# Fitting a minibinder to the aromatic face of FliW

A tryptophan on a β-strand, flanked by phenylalanines and valines, marked the binding site on FliW, a flagellar assembly factor from Verrucomicrobiota. All structures and outcomes here were computed predictions, not experimental measurements.

Target sequence: MKVLAETLPEPADTREPPLPARLELPAGLVGFPDHRHAELFHFPGQLPFRWLRVQGPAPLHFVVIEPGGLVPGYTPELFDEDAAAIGLSSPGEALVLNIVTVSRTEPATATVNLVGPLVVNRRTGVARQVVLSNHNHYSARHPFVTAAS

Starting minibinder, 79 residues: QSSISEEVEKGHEFLNELVENRDNYSLDELRDMLKEAFKNNKEFLESAIEFLEILLIFRDYIEKKYGEEKEEEEEEEER

Predicted structure:
Amino acid sequence: MKVLAETLPEPADTREPPLPARLELPAGLVGFPDHRHAELFHFPGQLPFRWLRVQGPAPLHFVVIEPGGLVPGYTPELFDEDAAAIGLSSPGEALVLNIVTVSRTEPATATVNLVGPLVVNRRTGVARQVVLSNHNHYSARHPFVTAAS
Amino acid sequence: QSSISEEVEKGHEFLNELVENRDNYSLDELRDMLKEAFKNNKEFLESAIEFLEILLIFRDYIEKKYGEEKEEEEEEEER
């Protein structure tokens, strides 16, 4: 399933239906089992990057992207257990979001976790951070944008 | 969505302003401006610094890629 077609910055995401703004994380995040609700949002001029605010004992914040054209050839495959836990009836219901961080390399790079995406049922807003069944093809710190690598 | 606090919305507007003015400041200066503006919101600040850097890296990538293409098109159209 192709998730993201174009990566140029835009003032707002105009897709219909819109991405779910409120997410439920019944298993929390990896390492944060009590962080079970999240908000997904973006601001004009910041796409393709989105803000994920995860509620819990202390809120967590993450920068996420849909991989789309920024990570060409990314074909995440889920274990059946994860697909069932998310309630996916078809691949088209899956929204894949990857966490972005900055690595302290020279030059600094933005990296994306391709091994452990957040997978969202876009119909229900139920989500899980998973380890892909095909994780061996991917890096947890994939540099996708660098100044001059 | 409109459920996000006005403080968070204004924080992201400020991030965009810093990115737009990056050529006038060093990265350290931009980080310091963000730290001062949100010193009373440590939860937001820690993630916002990383987001600032991501936006700066991506903006440079986009400007390099599309700036070169635009200059080539303008030269061809003039002649």

The binder's first helix lay against target Phe41, Phe43 and Gln46, while its third crossed that tryptophan, Trp51, and neighbouring Phe49, Val63 and Val102. Each trial altered the best design so far, called the reference, and was compared with it.

## Trial 1: leucine 55 to isoleucine

The design ranked far worse. Binder Leu55, in the third helix, had rested against target Gln46, and with isoleucine the binder could not be placed reliably. Since these residues are isomers, branching nearer the backbone probably disturbed the helix or its fit.

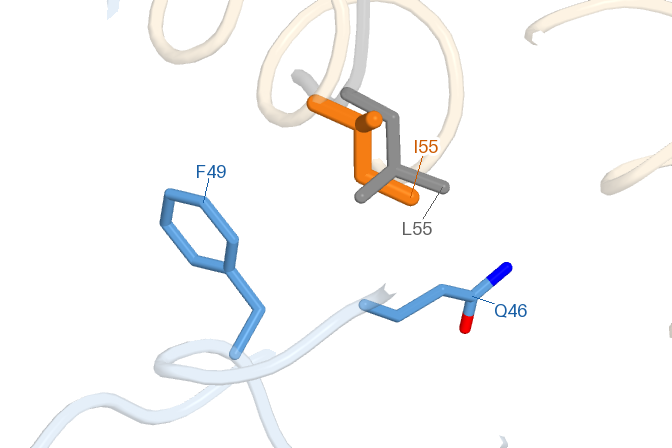
Leucine 55 to isoleucine near target Gln46 and Phe49, with the old side chain gray, the new orange and target residues blue. In every panel, a dashed line is a polar contact in that particular model; the discussion ignores those that don't recur across predictions.

## Trial 2: glutamate 9 to leucine, isoleucine 54 to valine

The modelled interface deteriorated. Binder position 9 still met target Phe43, but the shorter Val54 lost target Val63 and Val102 while keeping Phe49 and Val100. An underfilled hydrophobic patch seemed the likelier cause, although neither change was tested alone.

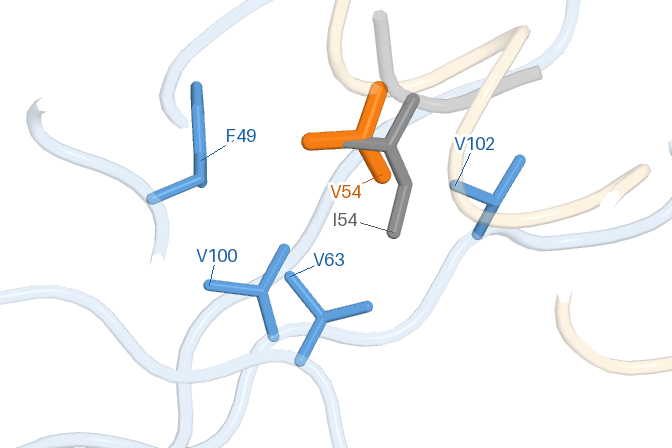
Isoleucine 54 to valine among target Phe49, Val63, Val100 and Val102.

## Trial 3: arginine 31 to proline, glutamate 50 to aspartate

This pair ranked much worse, leaving the docking uncertain. Binder Glu50 had hydrogen-bonded to the backbone of target Val102, which aspartate may have been too short to reach. Binder Arg31 had no lasting target contact, but proline could have broken the second helix.

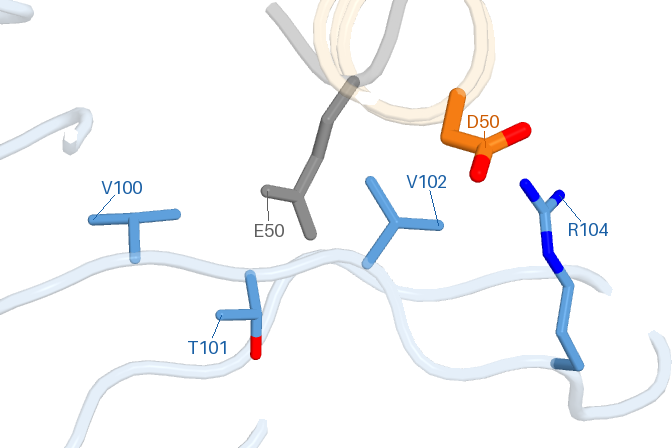
Glutamate 50 to aspartate, overlaid on the earlier pose, near target Thr101 and Val102.

## Trial 4: glutamate 53 to tryptophan, isoleucine 62 to tyrosine

The variant ranked worse and had no dependable placement. Along the third helix, Glu53 had touched target Val102, and Ile62 target Pro9. Either aromatic replacement may have been too bulky.

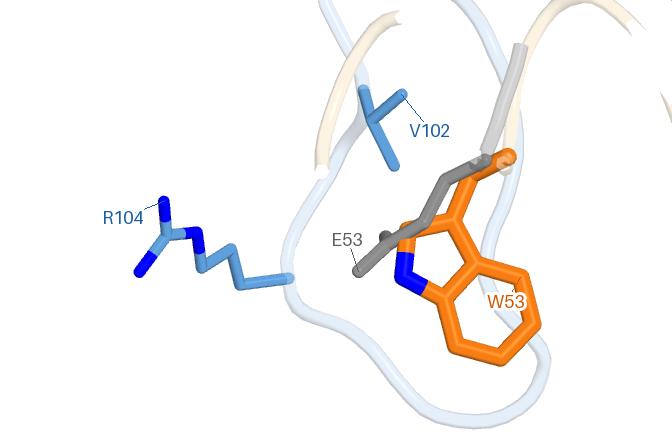
Glutamate 53 to tryptophan beside target Val102 and Arg104.

## Trial 5: leucine 15 to arginine, asparagine 16 to tryptophan

The modelled interface deteriorated sharply, and no clear binding mode remained. Binder Asn16 had tied the first helix to a target loop through hydrogen bonds to Gln46 and the Pro44 backbone. Tryptophan probably could not mimic that small amide, while arginine added charge where binder Leu15 had grazed Gln46.

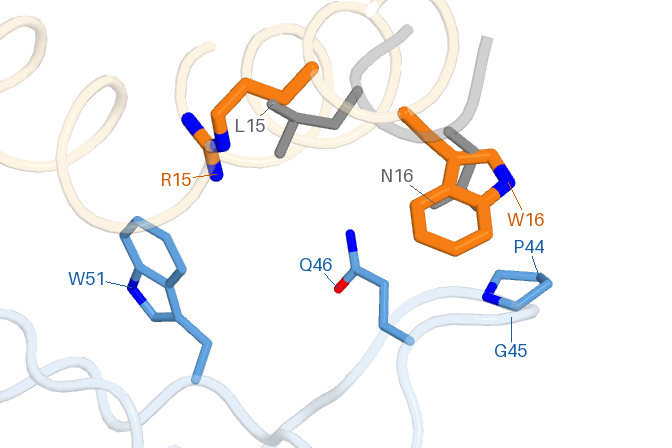
Leucine 15 to arginine and asparagine 16 to tryptophan near target Pro44, Gln46 and Trp51.

## Trial 6: glutamate 43 to lysine, phenylalanine 51 to isoleucine

Together these ranked far worse, without a convincing pose. Binder Phe51 had sat centrally against target Gln46, Phe49, Trp51 and Val63, a space that shorter, β-branched isoleucine may have filled poorly. The charge reversal beside target Pro59 could also have contributed.

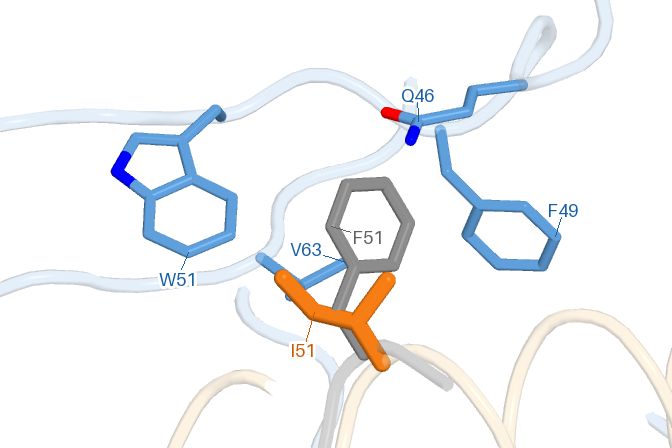
Phenylalanine 51 to isoleucine among target Gln46, Phe49, Trp51 and Val63.

## Trial 7: isoleucine 57 to tyrosine

This single change ranked worse. Binder Ile57 had leaned on target Thr109, and with tyrosine the binder's position became doubtful, suggesting that a compact aliphatic group suited this spot better than a ring.

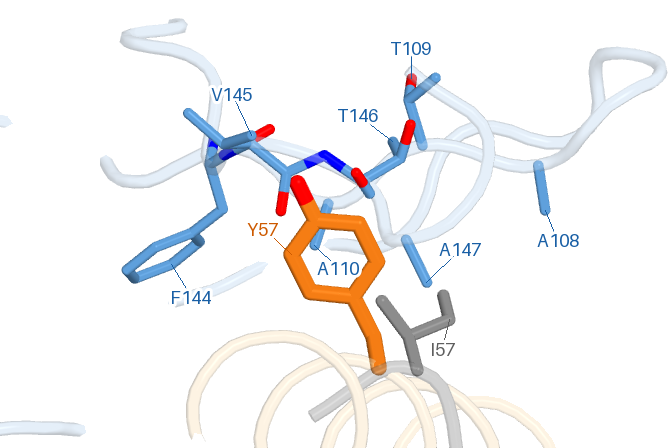
Isoleucine 57 to tyrosine near target Ala108, Thr109 and Val145.

## Trial 8: asparagine 16 to isoleucine, isoleucine 57 to phenylalanine

The result ranked far worse, with the docking unresolved. An isoleucine side chain could not supply binder Asn16's hydrogen bonds to the target loop, and phenylalanine again put a ring at the position facing target Thr109. Both were plausible liabilities.

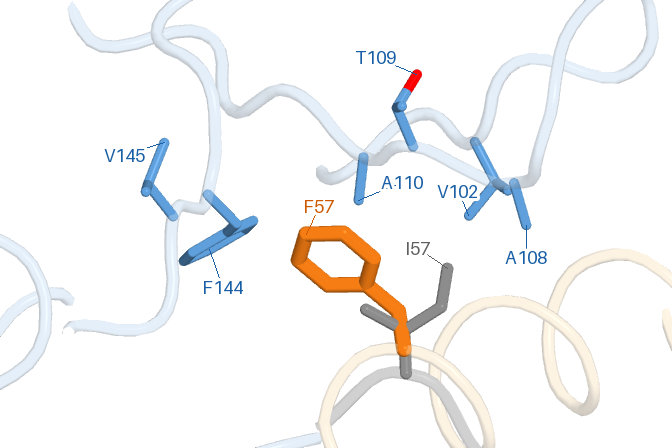
Isoleucine 57 to phenylalanine near target Val102, Thr109 and Val145.

## Trial 9: glutamate 9 to lysine, phenylalanine 58 to histidine

The ranking was essentially unchanged, so the starting design remained the reference. Binder Lys9 still lay on target Phe43, apparently a contact indifferent to charge. Binder His58 kept a ring against target Pro48 and Phe49 but lost Pro9.

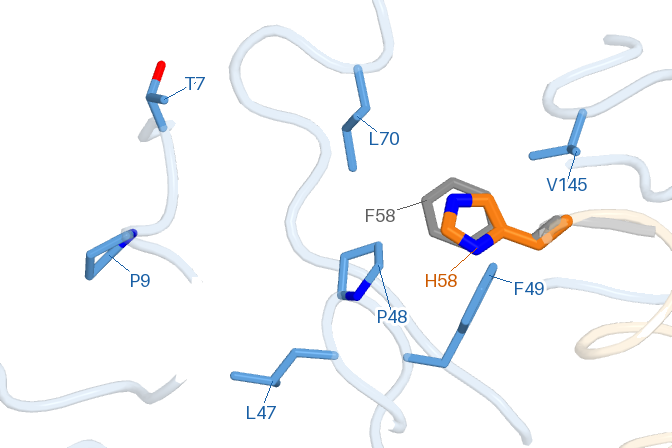
Phenylalanine 58 to histidine beside target Pro9, Pro48 and Phe49.

## Trial 10: asparagine 16 to tyrosine, tyrosine 61 to serine

The design ranked worse and could not be docked with confidence. It gave up both the amide that bonded to target Pro44 and Gln46 and the ring that covered target Val145. Either loss might have been responsible.

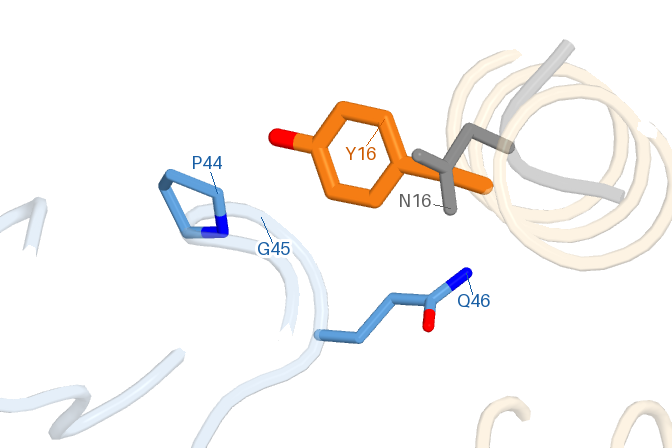
Asparagine 16 to tyrosine beside target Pro44, Gly45 and Gln46.

## Trial 11: phenylalanine 51 to methionine, phenylalanine 58 to tyrosine

The modelled interface improved, and both changes entered the reference. Binder Met51 retained target Gln46, Phe49, Trp51 and Val63, while Tyr58 kept target Pro48 and Phe49 and exchanged Pro9 for Leu70 and Phe144. Flexible methionine may have settled more easily among the rings, or tyrosine may have fitted its site better; their effects were not separated.

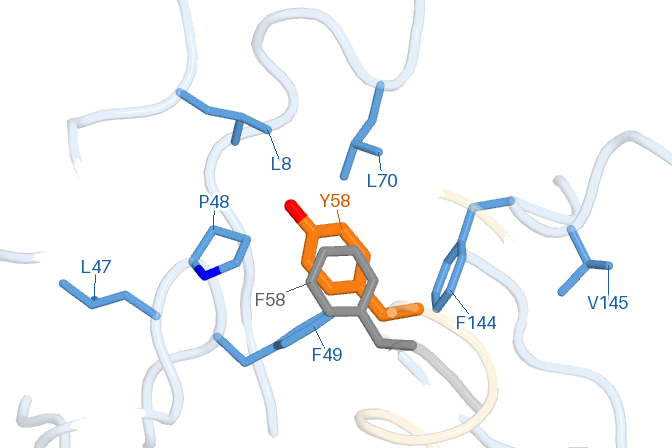
Phenylalanine 58 to tyrosine among target Pro48, Phe49, Leu70 and Phe144.

## Trial 12: leucine 15 to glutamate, alanine 48 to glycine

This combination ranked far worse. The contacts did not explain it: binder Glu15 gained a hydrogen bond to target Gln46, and position 48 still skimmed target Trp51. Glycine may have loosened the third helix, or glutamate disrupted the binder's own hydrophobic packing.

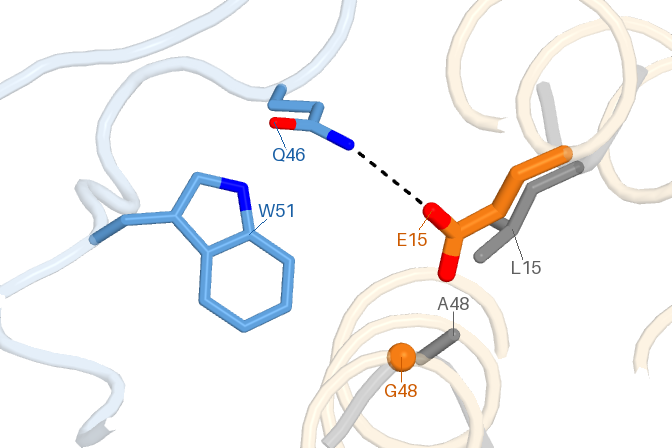
Leucine 15 to glutamate and alanine 48 to glycine near target Gln46 and Trp51.

## Trial 13: leucine 27 to methionine, isoleucine 62 to leucine

The pair ranked better and became the reference. Neither binder position touched the target consistently, just before or after the change, so the contacts offered no explanation. Leucine's greater helix propensity was one possibility.

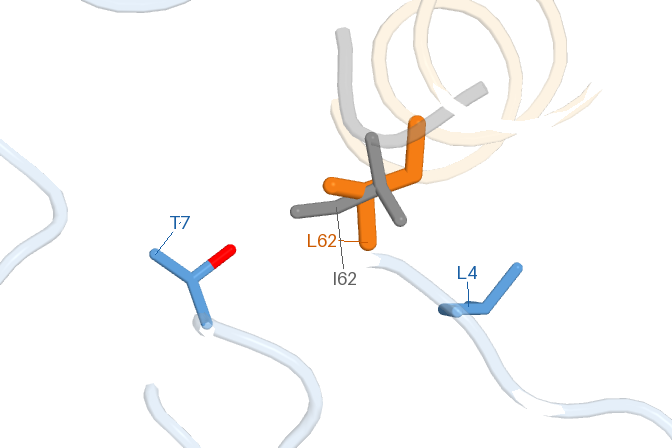
Isoleucine 62 to leucine near target Leu4 and Thr7.

## Trial 14: tyrosine 61 to arginine, lysine 65 to phenylalanine

Here the modelled interface deteriorated. Binder Arg61 still met target Val145, but Phe65 gave up lysine's salt bridge to target Glu6 and only brushed Thr146. Losing either that charge pair or the tyrosine ring could have mattered.

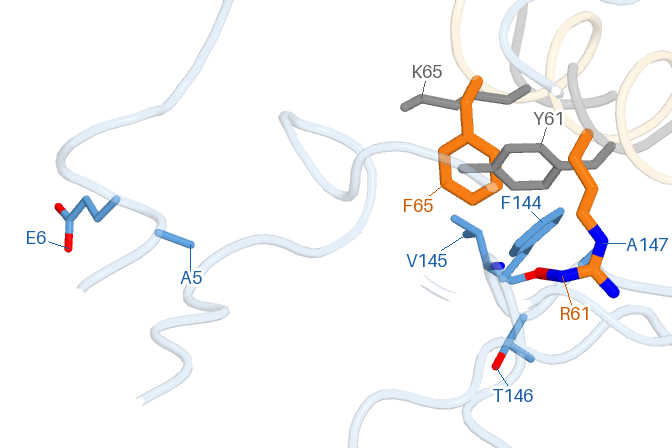
Tyrosine 61 to arginine and lysine 65 to phenylalanine near target Glu6, Val145 and Thr146.

## Trial 15: glutamate 50 to phenylalanine, lysine 65 to threonine

These changes ranked worse. Binder Phe50 stayed against target Val102 but could not hydrogen-bond to its backbone, and Thr65 lost the salt bridge to target Glu6. Hydrophobic contact apparently did not compensate for the missing polar interactions.

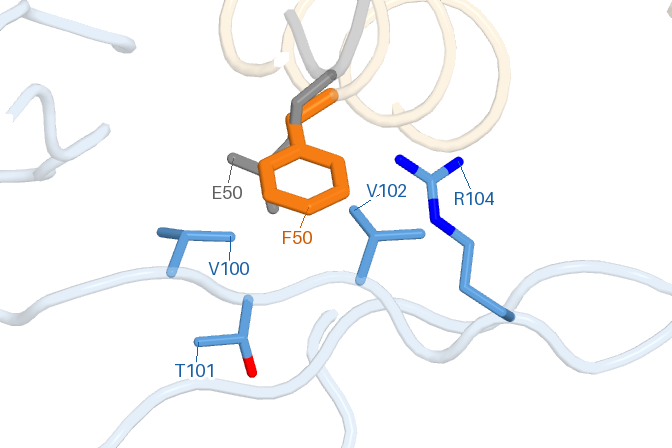
Glutamate 50 to phenylalanine beside target Thr101, Val102 and Arg104.

## Trial 16: isoleucine 4 to glutamate

The modelled interface deteriorated with this change alone. Ile4, in the binder's N-terminal loop, had covered target Phe41 and Phe43. Glutamate made no lasting contact, and binder Ser3 lost its hydrogen bond to target Glu39, suggesting that the hydrophobic side chain had anchored the loop.

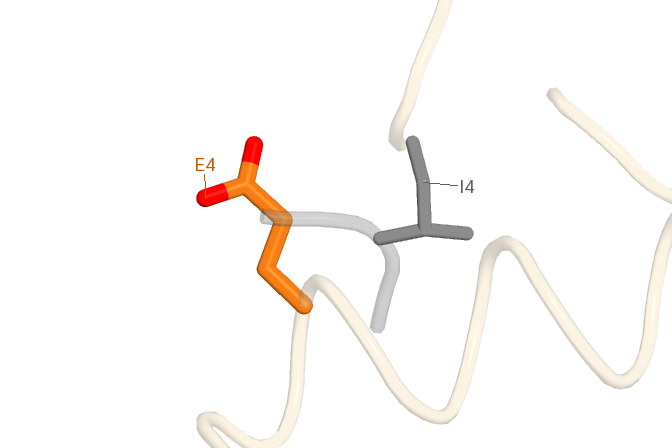
Isoleucine 4 to glutamate, with the old binder overlaid on the new pose.

## Trial 17: glutamate 43 to glutamine, glutamate 50 to asparagine

The variant ranked worse, and the binder shifted. Its Glu43 had by now formed a salt bridge with target Arg53 and a hydrogen bond to His61; glutamine kept neither. The shorter binder Asn50 lost the bond to target Val102's backbone. Both losses probably loosened the third helix's positioning.

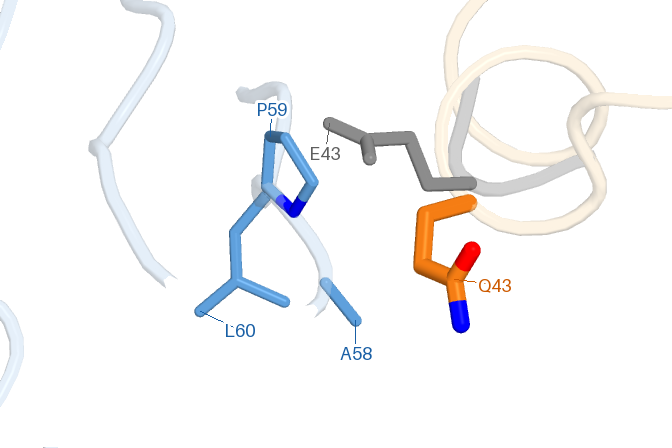
Glutamate 43 to glutamine near target Ala58, Pro59 and Leu60, with the old binder overlaid on the new pose.

## Trial 18: histidine 12 to isoleucine

The modelled interface improved, and the change was carried forward. Binder His12 had contacted target Phe43 and Trp51 and hydrogen-bonded to Gln46. Isoleucine kept those rings, added target Phe41 and still bonded to Gln46 through its backbone. Nearby, binder Glu13 reached target Phe43, and binder Leu15 target Trp51. A nonpolar side chain seemed to seat the first helix better on this aromatic surface, despite some lost third-helix contacts.

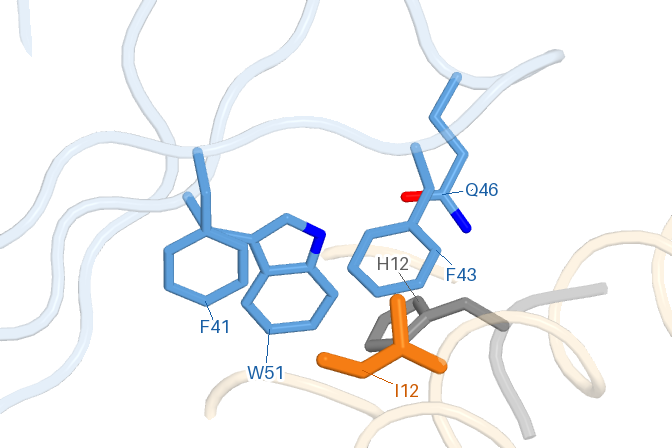
Histidine 12 to isoleucine among target Phe41, Phe43, Gln46 and Trp51.

## Trial 19: serine 2 to leucine, lysine 65 to alanine

The design ranked about level with the reference and was not adopted. Binder Leu2 gained contact with target Phe41, while Ala65 made none consistently. Binder Lys65 had already lost its salt bridge and merely grazed target Leu4, so removing it may have cost little.

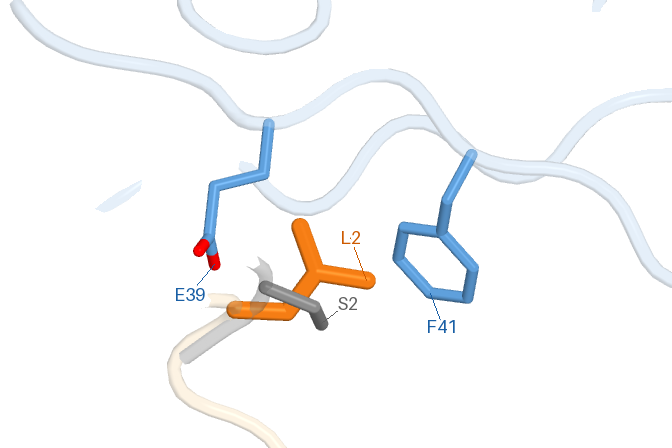
Serine 2 to leucine beside target Glu39 and Phe41.

## The resulting design and what FliW favoured

The best design came from trial 18. It carried Ile12, Met27, Met51, Tyr58 and Leu62, ranked far better than the start and had a confidently predicted interface.

Final sequence: QSSISEEVEKGIEFLNELVENRDNYSMDELRDMLKEAFKNNKEFLESAIEMLEILLIYRDYLEKKYGEEKEEEEEEEER

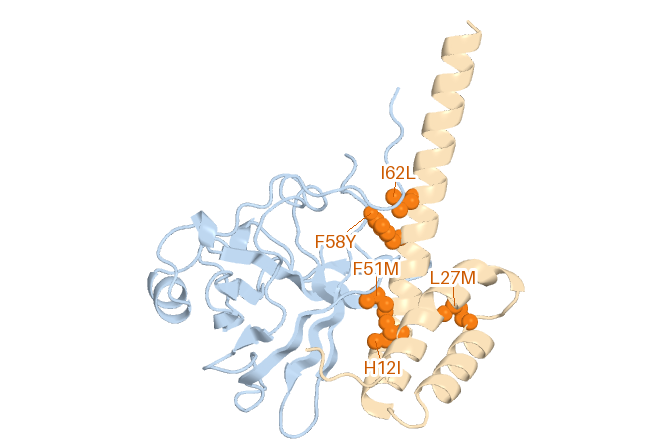
The final complex, with the target pale blue, the binder pale orange and side chains differing from the start as orange spheres.

The predictions favoured nonpolar side chains across FliW's aromatic face: binder Ile4 and Ile12 on target Phe41 and Phe43, Met51 against target Trp51, and Ile54 among the target valines. Binder Leu55, Ile57 and rings at 58 and 61 extended that surface. Single changes supported the choices at 4, 12, 55 and 57; the other preferences rested on paired changes.

Around this patch, the predictions favoured polar groups of the right reach, with binder Asn16 bonding to the target's Pro44 and Gln46, and binder Glu50 to the backbone of target Val102. They argued against a negative charge at binder position 4, β-branching at 55 and an aromatic ring at 57. Less certainly, they also disfavoured bulk at 16, shorter side chains at 50 or 54, and proline or glycine within the helices.